The target is a MarR family transcriptional regulator from Leptospira.

Target sequence: MKRKAKKGDALLELLKVFLENPGLSFSRRVLQKRIRKTVRTTNYNLNRLVKSGIIRREGSILYTLSERYYLKFVHNGGKRI

Starting binder, a nanobody, with residues numbered sequentially along the chain: QVQLVESVGGLVQPGDSLRLSCAASGPTFDSYLFAWFRQVPGKEREFVSHININGNAAYADSVEGRFTISRDSAKRTVYLQMNTLAPEDTAAYYCAAASSFNFGRVRPENYESWGQGTLVTVSS

Backbone model:
């Protein structure tokens, strides 16, 4: 069964960015542009992902997949060649 | 351990473009994440861009849309294409490498190998 496209779920769109780009870091500005949401909605959902431990802040303005989930990705899908 | 050597930088005018290259010697080019950092005297090294083993890239806000990082496995070389240069881009530019298993990719201390640095000056 083909999944229908869903717009508007900012949390899932943010998660997709981090899972598709393991080990990379993104600013709120870049993330907002990618998910096409307001600053308020983007910040709200980034804070949820940080609080849940899925992503973490790097310095004051960047976000990346947390170490725990990054290491899982490297072991499962990004194995060292 | 990989050894990194940056190309010669340069003196350019505002609005110009410049391409830096970083030759990587040693085993296992394809297992490394690469980054560019820059440093203005008296300040800490600043993250510019990084590229993972899959070729996906991300950028600091200050350069996003103007700079492009790329990697060429056949030439064992990492590039930084810098377009629309401005005086605030003046810095020593460093390429850096880390194993794909390292975490914290925007901090200099997470990179195990560094080039010597190359100066880019954008006249004011």

Structures and outcomes alike are computed, not measured: the effect of every edit is inferred from how a structure prediction model rates the interface.

The first design carries one edit, Phe103→Asp, in the binder's CDR3, and the incumbent is the starting nanobody. Relative to that incumbent, Phe103→Asp seems to disfavor complex formation with the target, by a plain margin. In the incumbent, Phe103 packs against the target's Arg56, Leu65, Glu67 and Tyr70. The aspartate variant yields no binding arrangement that can be trusted, so its new contacts cannot be read. A likely reason is that a small, charged side chain cannot replace the broad aromatic surface, and its negative charge suits neither Leu65 nor Glu67. The incumbent stays.

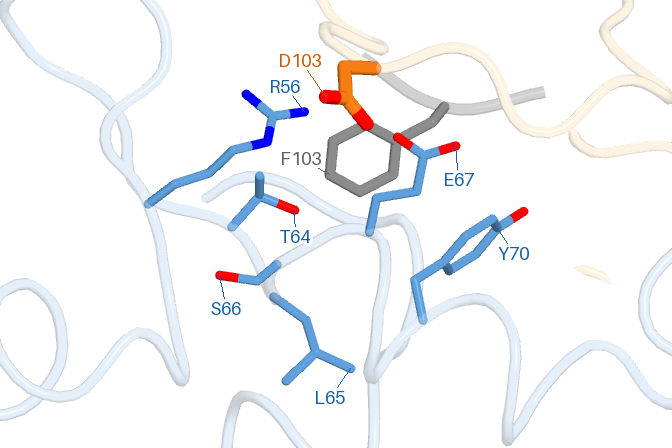
Phe103→Asp in close-up, with the old side chain in gray, the new one in orange and the target's Arg56, Leu65, Glu67 and Tyr70 among the residues in blue. These views use one predicted model apiece and draw its polar contacts as dashes; only those that persist from model to model count as bonds in the text.

The next design combines Asn52→Thr in CDR2 with Phe101→Trp and Arg105→Gln in CDR3. With all three edits in place, binding is expected to decrease relative to the incumbent, again plainly. Before the change, binder Asn52 hydrogen-bonds to the backbone of target Pro22, and Phe101 packs on target Val74. Arg105 does more: it packs on the target's Gly23 and Tyr70, hydrogen-bonds to Tyr70, and makes a backbone hydrogen bond to Glu58. Afterwards the model gives no reliable pose. Glutamine is polar but lacks arginine's positive charge, which may matter near Glu58, yet three edits move together and none can be singled out. The incumbent stays.

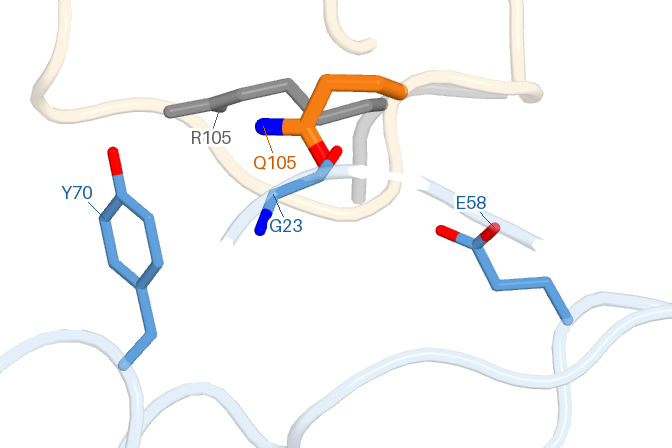
Arg105→Gln in close-up, with the target's Gly23, Glu58 and Tyr70.

Now three CDR3 edits arrive together: Phe103→Tyr + Val106→Thr + Glu112→Asp. As for this combination, the binder ends up binding far better in the prediction, and all three edits are carried forward. Tyr103 still packs on target Arg56 and Glu67, and now also hydrogen-bonds to Arg56 and to the backbone of Glu67. Thr106 keeps the packing on target Glu58 and Leu62 that Val106 had, and adds hydrogen bonds to Glu58 from both its backbone and its side chain. Residue 112 has no steady target contact before or after. Binder Phe47, in the framework, loses its packing on Leu62. The added hydroxyl groups probably help at this polar edge, but the gain belongs to the set, not to any one edit.

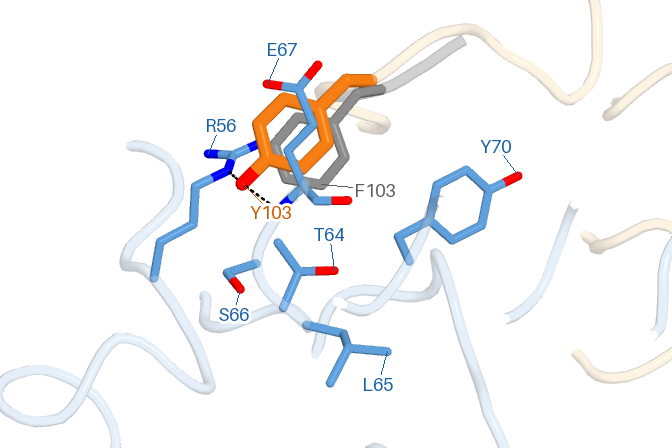
Phe103→Tyr in close-up, with the target's Arg56, Leu65, Ser66, Glu67 and Tyr70 among the residues drawn.

From this new incumbent, the next design makes Ser100→Lys + Tyr103→Phe, both in CDR3. Record for this pair: predicted outcome, a large loss of affinity. In the incumbent, Ser100 offers a backbone hydrogen bond to target Tyr70, while Tyr103 has the contacts with Arg56 and Glu67 just described. The variant has no dependable pose. Phenylalanine keeps the aromatic ring but not the hydroxyl, so it cannot make tyrosine's side-chain hydrogen bonds. That is a plausible cost, though this design alone cannot separate it from the lysine. Neither edit is kept.

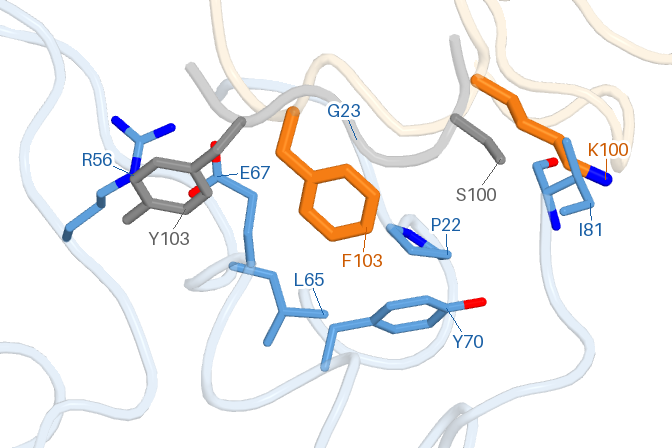
Tyr103→Phe and Ser100→Lys in close-up, with the target's Arg56, Glu67 and Tyr70 among the residues drawn.

A single edit follows, Thr106→Val in CDR3. Summary for Thr106→Val: a predicted setback, plain in size. Valine keeps the backbone hydrogen bond to target Glu58 and the packing on Glu58 and Leu62. What disappears is the side-chain hydrogen bond to Glu58, because valine has no hydroxyl. Elsewhere, binder Asn52 gains packing on target Leu24. In this sequence context the lost hydrogen bond is the likeliest cost, since little else gets worse. Threonine stays at 106.

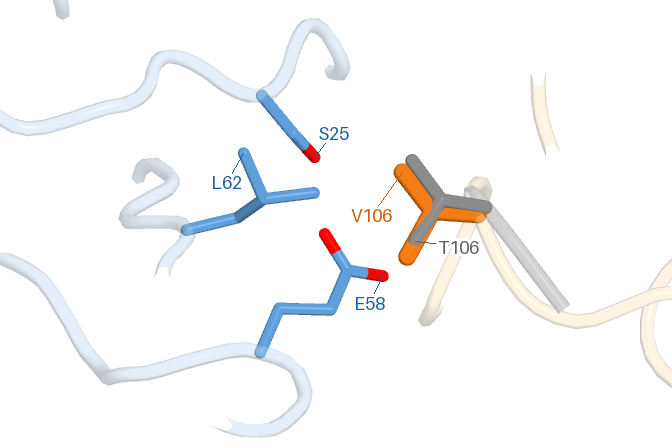
Thr106→Val in close-up, with the target's Ser25, Glu58 and Leu62.

Next comes Ser100→Lys on its own. Versus the incumbent, this variant is probably the stronger binder, by a plain margin, and Lys100 is carried forward. The backbone hydrogen bond to target Tyr70 survives the edit, as it can when only the side chain changes. The longer side chain also packs on target Val74, which serine did not reach, and this extra contact may explain the gain. The result also sheds light on the earlier pair: with lysine alone predicted to help, the large loss there points to Tyr103→Phe.

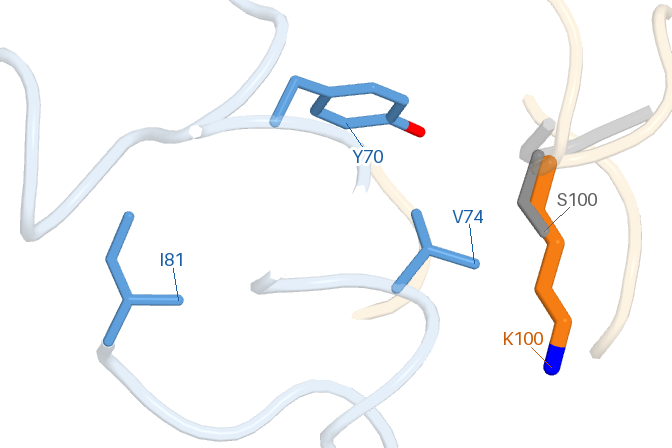
Ser100→Lys in close-up, with the target's Tyr70, Val74 and Ile81.

Attention moves to CDR2 with Asn56→Arg. Relative to the incumbent, it seems to disfavor complex formation strongly. Asn56 has only light contact with target Glu20, Asn21 and Leu24. Arginine gains more on paper: it packs on Glu20 and hydrogen-bonds to that residue's backbone. But it also lies close to target Arg80, and two positive charges repel. Binder Ile53 and Asn54 lose their packing on target Phe73, and Arg105 gives up its backbone hydrogen bond to Glu58 and comes near Arg56. The repulsion is a reasonable suspect, and new contacts evidently do not guarantee a better prediction. Asn56 stays.

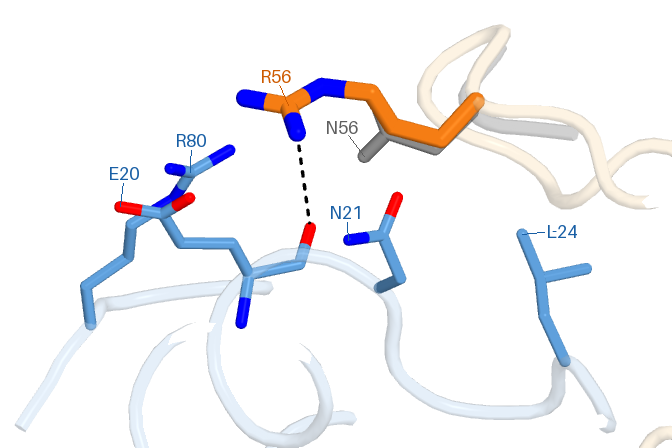
Asn56→Arg in close-up, with the target's Glu20, Asn21, Leu24 and Arg80.

The following design joins Leu33→Gly in CDR1 to Phe101→Arg and Tyr103→Phe in CDR3. Once this variant is considered, binding is expected to decrease greatly relative to the incumbent. Leu33 only grazes target Tyr70, and glycine has no steady contact. Phe101 packs on target Val74 and His75, and arginine keeps only faint contact there. Phe103 shifts to target Gly23, Leu24 and Tyr70, giving up tyrosine's hydrogen bonds to Arg56 and to the backbones of Leu65 and Glu67. The salt bridge from binder Glu64 to target Lys33 also goes. Tyr103→Phe is already predicted to be costly on this background, so it probably contributes; the shares of the other two stay unknown. None is kept.

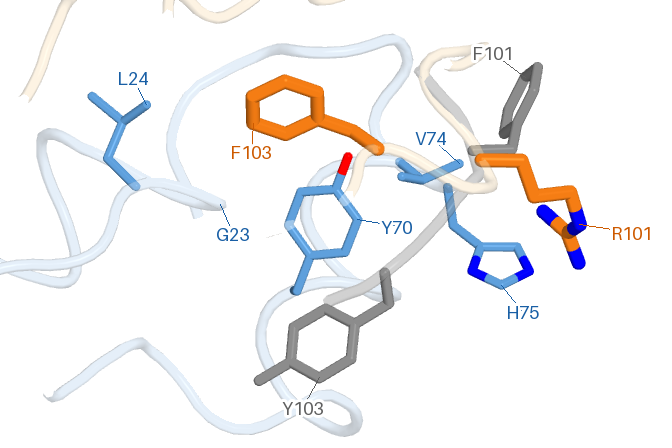
Tyr103→Phe and Phe101→Arg in close-up, the old binder laid onto the new pose, with the target's Gly23, Leu24, Tyr70, Val74 and His75.

Back in CDR2, a design tries Asn54→Asp + Asn56→Glu. As for this pair, the binder ends up binding far worse, according to the prediction. Asn54 starts out packing on target Phe73 and hydrogen-bonding to the backbone of Gly78. Both new acidic side chains form salt bridges with target Arg80, and Glu56 packs on Asn21. Opposite charges attract, so the local chemistry looks favorable, yet the design falls well behind. The salt bridge between binder Glu64 and target Lys33 is lost, but the contacts do not clearly explain so large a drop. The incumbent keeps both asparagines.

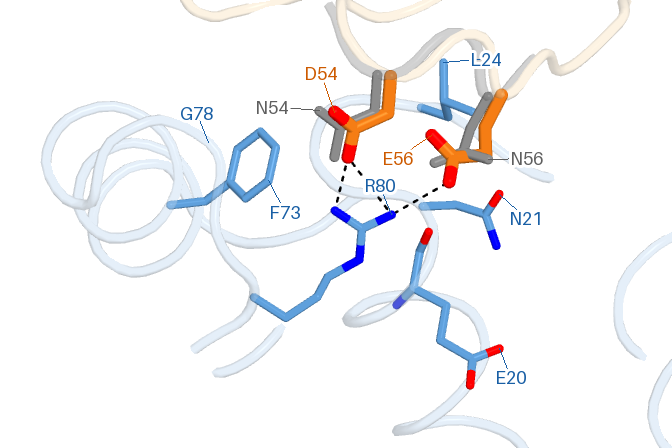
Asn56→Glu and Asn54→Asp in close-up, with the target's Asn21, Phe73, Gly78 and Arg80 among the residues drawn.

Arg105→Phe, in CDR3, is tested alone. Record for Arg105→Phe: predicted outcome, a large loss of affinity. In the incumbent, Arg105 hydrogen-bonds to target Tyr70 and to the backbone of Gly23, packs on both residues, and makes a backbone hydrogen bond to Glu58. With phenylalanine the model settles on no convincing pose. The simplest inference is that an aromatic side chain supplies bulk but neither the positive charge nor the hydrogen bonds of arginine. Arg105 stays.

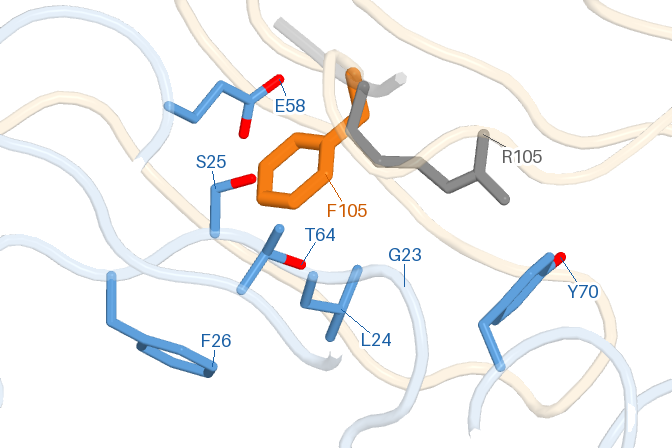
Arg105→Phe in close-up, the variant laid onto the earlier design's pose, with the target's Gly23, Glu58 and Tyr70 among the residues drawn.

Another single edit, His50→Phe, sits in CDR2. Summary for His50→Phe: a large predicted setback. His50 packs on target Leu24 and Ser25 and hydrogen-bonds to the backbone of Ser25. The phenylalanine variant gives no pose worth reading. Phenylalanine is also aromatic, but it cannot form that hydrogen bond, so the polar half of histidine's role is probably what is missed. His50 stays.

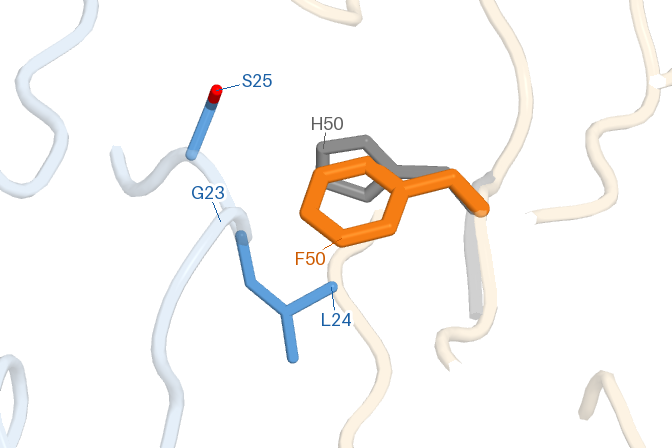
His50→Phe in close-up, the variant laid onto the earlier design's pose, with the target's Gly23, Leu24 and Ser25.

The next design pairs Ile53→Thr in CDR2 with Arg105→Asp in CDR3. Versus the incumbent, it is probably much the weaker binder. Thr53 loses the packing of Ile53 on target Phe73. Asp105 forms a salt bridge with target Arg56 but sits close to Glu58, and it gives up arginine's contacts with Gly23 and Tyr70. Binder Asn56 gains hydrogen bonds at Glu20 and Asn21, while Glu64 loses its salt bridge with Lys33. Negative charge beside Glu58 is a plausible penalty, although the two edits are not separated. The incumbent stays.

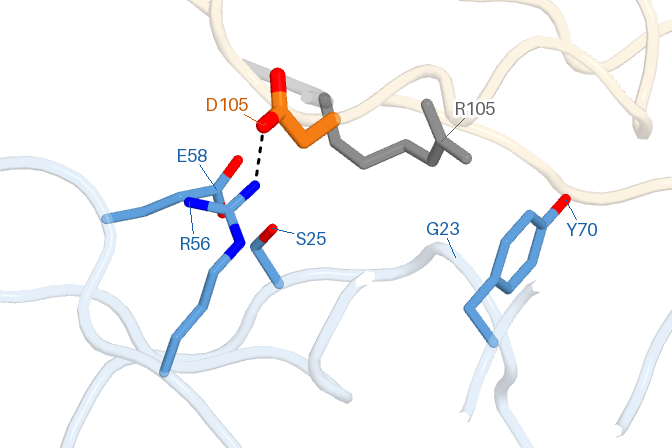
Arg105→Asp in close-up, with the target's Gly23, Arg56, Glu58 and Tyr70 among the residues drawn.

Three edits then come together: Ile51→Val in CDR2, with Phe101→Leu and Arg105→Gly in CDR3. Relative to the incumbent, the combination seems to disfavor complex formation strongly. Residue 51 has only slight contact with target Leu24 either way. Leu101 contacts Leu71 and Val74 weakly, where Phe101 packs on Val74 and His75. Gly105 has no side chain to hydrogen-bond with, and only brushes Gly23, Ser25 and Glu58. Losing arginine's side chain is a likely part of the cost, though not provably all of it. No edit is kept.

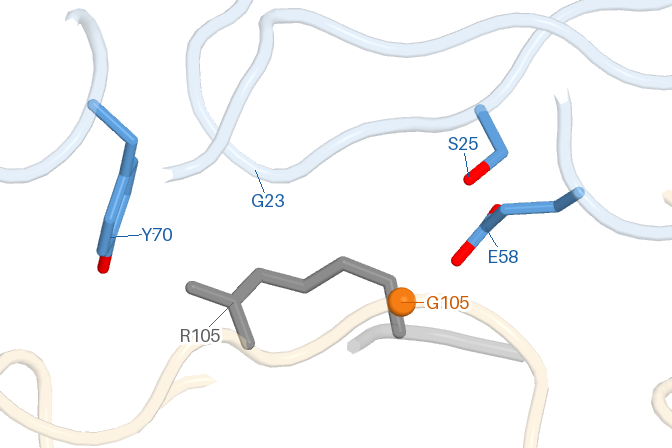
Arg105→Gly in close-up, with the target's Gly23, Ser25, Glu58 and Tyr70.

The design after that carries Asn56→Phe + Ala58→Leu in CDR2 and Asn102→Tyr in CDR3. With these edits, binding is expected to decrease greatly relative to the incumbent. Ala58 packs on target Leu24 and Phe26, while Asn56 and Asn102 have only light contacts. All three replacements are larger, and the variant has no reliable pose. Crowding is a fair guess, but the contacts cannot confirm it or assign it to one residue. The incumbent stays.

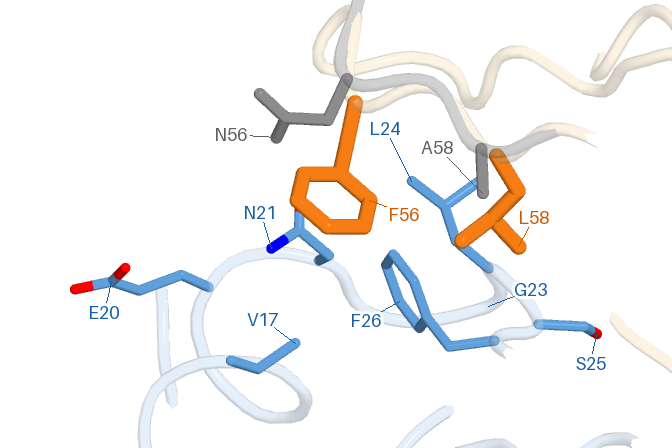
Ala58→Leu and Asn56→Phe in close-up, the variant laid onto the earlier design's pose, with the target's Glu20, Asn21, Leu24 and Phe26 among the residues drawn.

Now consider Asn54→Gly + Asn56→Phe in CDR2 with Tyr103→Phe in CDR3. As for this trio, the binder ends up binding far worse in the prediction. Glycine removes the side chain that packs on target Phe73 and bonds to the backbone of Gly78; Phe103 again lacks tyrosine's hydroxyl. No trustworthy pose emerges. The edit at 103 is already expected to hurt by itself here, so it probably accounts for part of the loss. The incumbent stays.

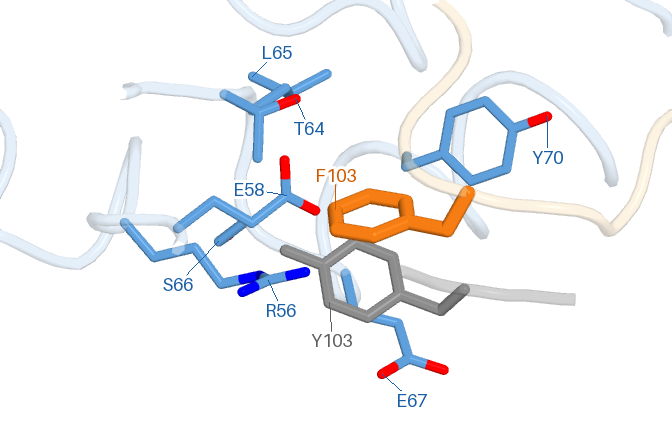
Tyr103→Phe in close-up, with the target's Arg56, Leu65, Glu67 and Tyr70 among the residues drawn.

The next design combines Leu33→Ile in CDR1 with Thr106→Val in CDR3. Record for this pair: predicted outcome, a plain gain of affinity, and both edits are carried forward. Val106 again loses the side-chain hydrogen bond to target Glu58 while keeping its backbone bond and its packing on Glu58 and Leu62. Ile33 has no steady contact. Elsewhere, binder Phe101 and Tyr103 gain packing on target Leu71, and Tyr103 adds a backbone hydrogen bond to Arg56, while Ile53 and Asn54 lose their contacts with Phe73 and Gly78. The better packing in CDR3 may outweigh the lost bonds. Valine at 106 was predicted to hurt when tried alone, before Lys100 was present, so its effect seems to depend on context.

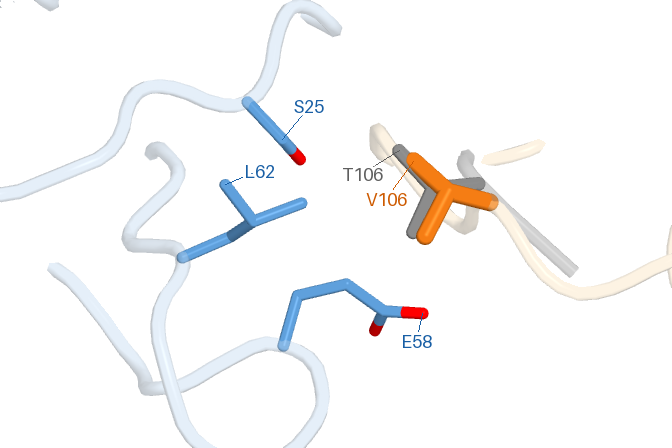
Thr106→Val in close-up, with the target's Ser25, Glu58 and Leu62.

That last design is the overall best, and it is predicted to be far better than the starting nanobody. It carries Leu33→Ile, Ser100→Lys, Phe103→Tyr, Val106 restored by way of threonine, and Glu112→Asp.

Final binder: QVQLVESVGGLVQPGDSLRLSCAASGPTFDSYIFAWFRQVPGKEREFVSHININGNAAYADSVEGRFTISRDSAKRTVYLQMNTLAPEDTAAYYCAAASKFNYGRVRPENYDSWGQGTLVTVSS

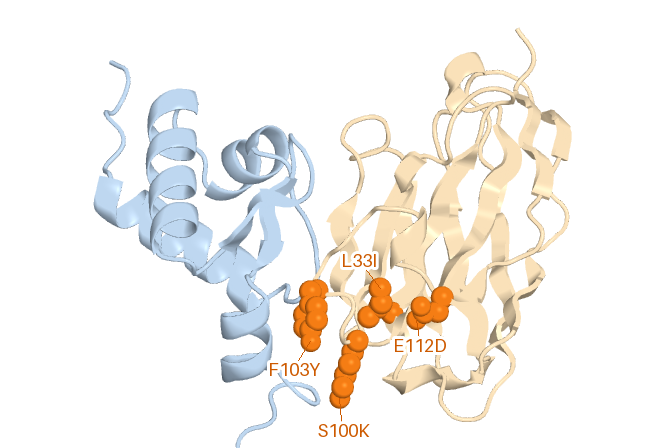
The whole final complex, with the target in pale blue, the binder in pale orange and the side chains that differ from the start as orange spheres.

What does this target want from a binder? The predictions favor an interface carried by CDR3 and supported by CDR2. Position 103 wants an aromatic side chain with a hydroxyl: tyrosine meets target Arg56, Glu67, Tyr70 and Leu71, while aspartate and, on the improved background, phenylalanine are both disfavored. Position 105 wants arginine. Every design that replaces it loses, and phenylalanine loses on its own, even though in the final model Arg105 mainly packs on Glu58 and lies near Arg56. Position 50 wants histidine, which can both pack on Leu24 and Ser25 and hydrogen-bond.

Position 100 favors lysine over serine, though the final model keeps only its backbone bond to Tyr70, so the reason remains open. Position 106 accepts a small side chain beside Glu58 and Leu62; whether valine or threonine is preferred depends on its surroundings. An aromatic residue at 101 suits Leu71 and His75, but its replacements were never tested alone.

In CDR2, Asn52 reaches Pro22 and Leu24, and small Ala58 fits against Phe26. In the framework, Asp61 and Glu64 pair their negative charges with target Arg29 and Lys33. These four look worth keeping, on the evidence of contacts more than of isolated edits. Avoid arginine at 56, close to Arg80, and be wary of acidic or bulky replacements around 54 to 58. Above all, do not count contacts as proof: several designs gain salt bridges or hydrogen bonds and are still predicted to bind far worse.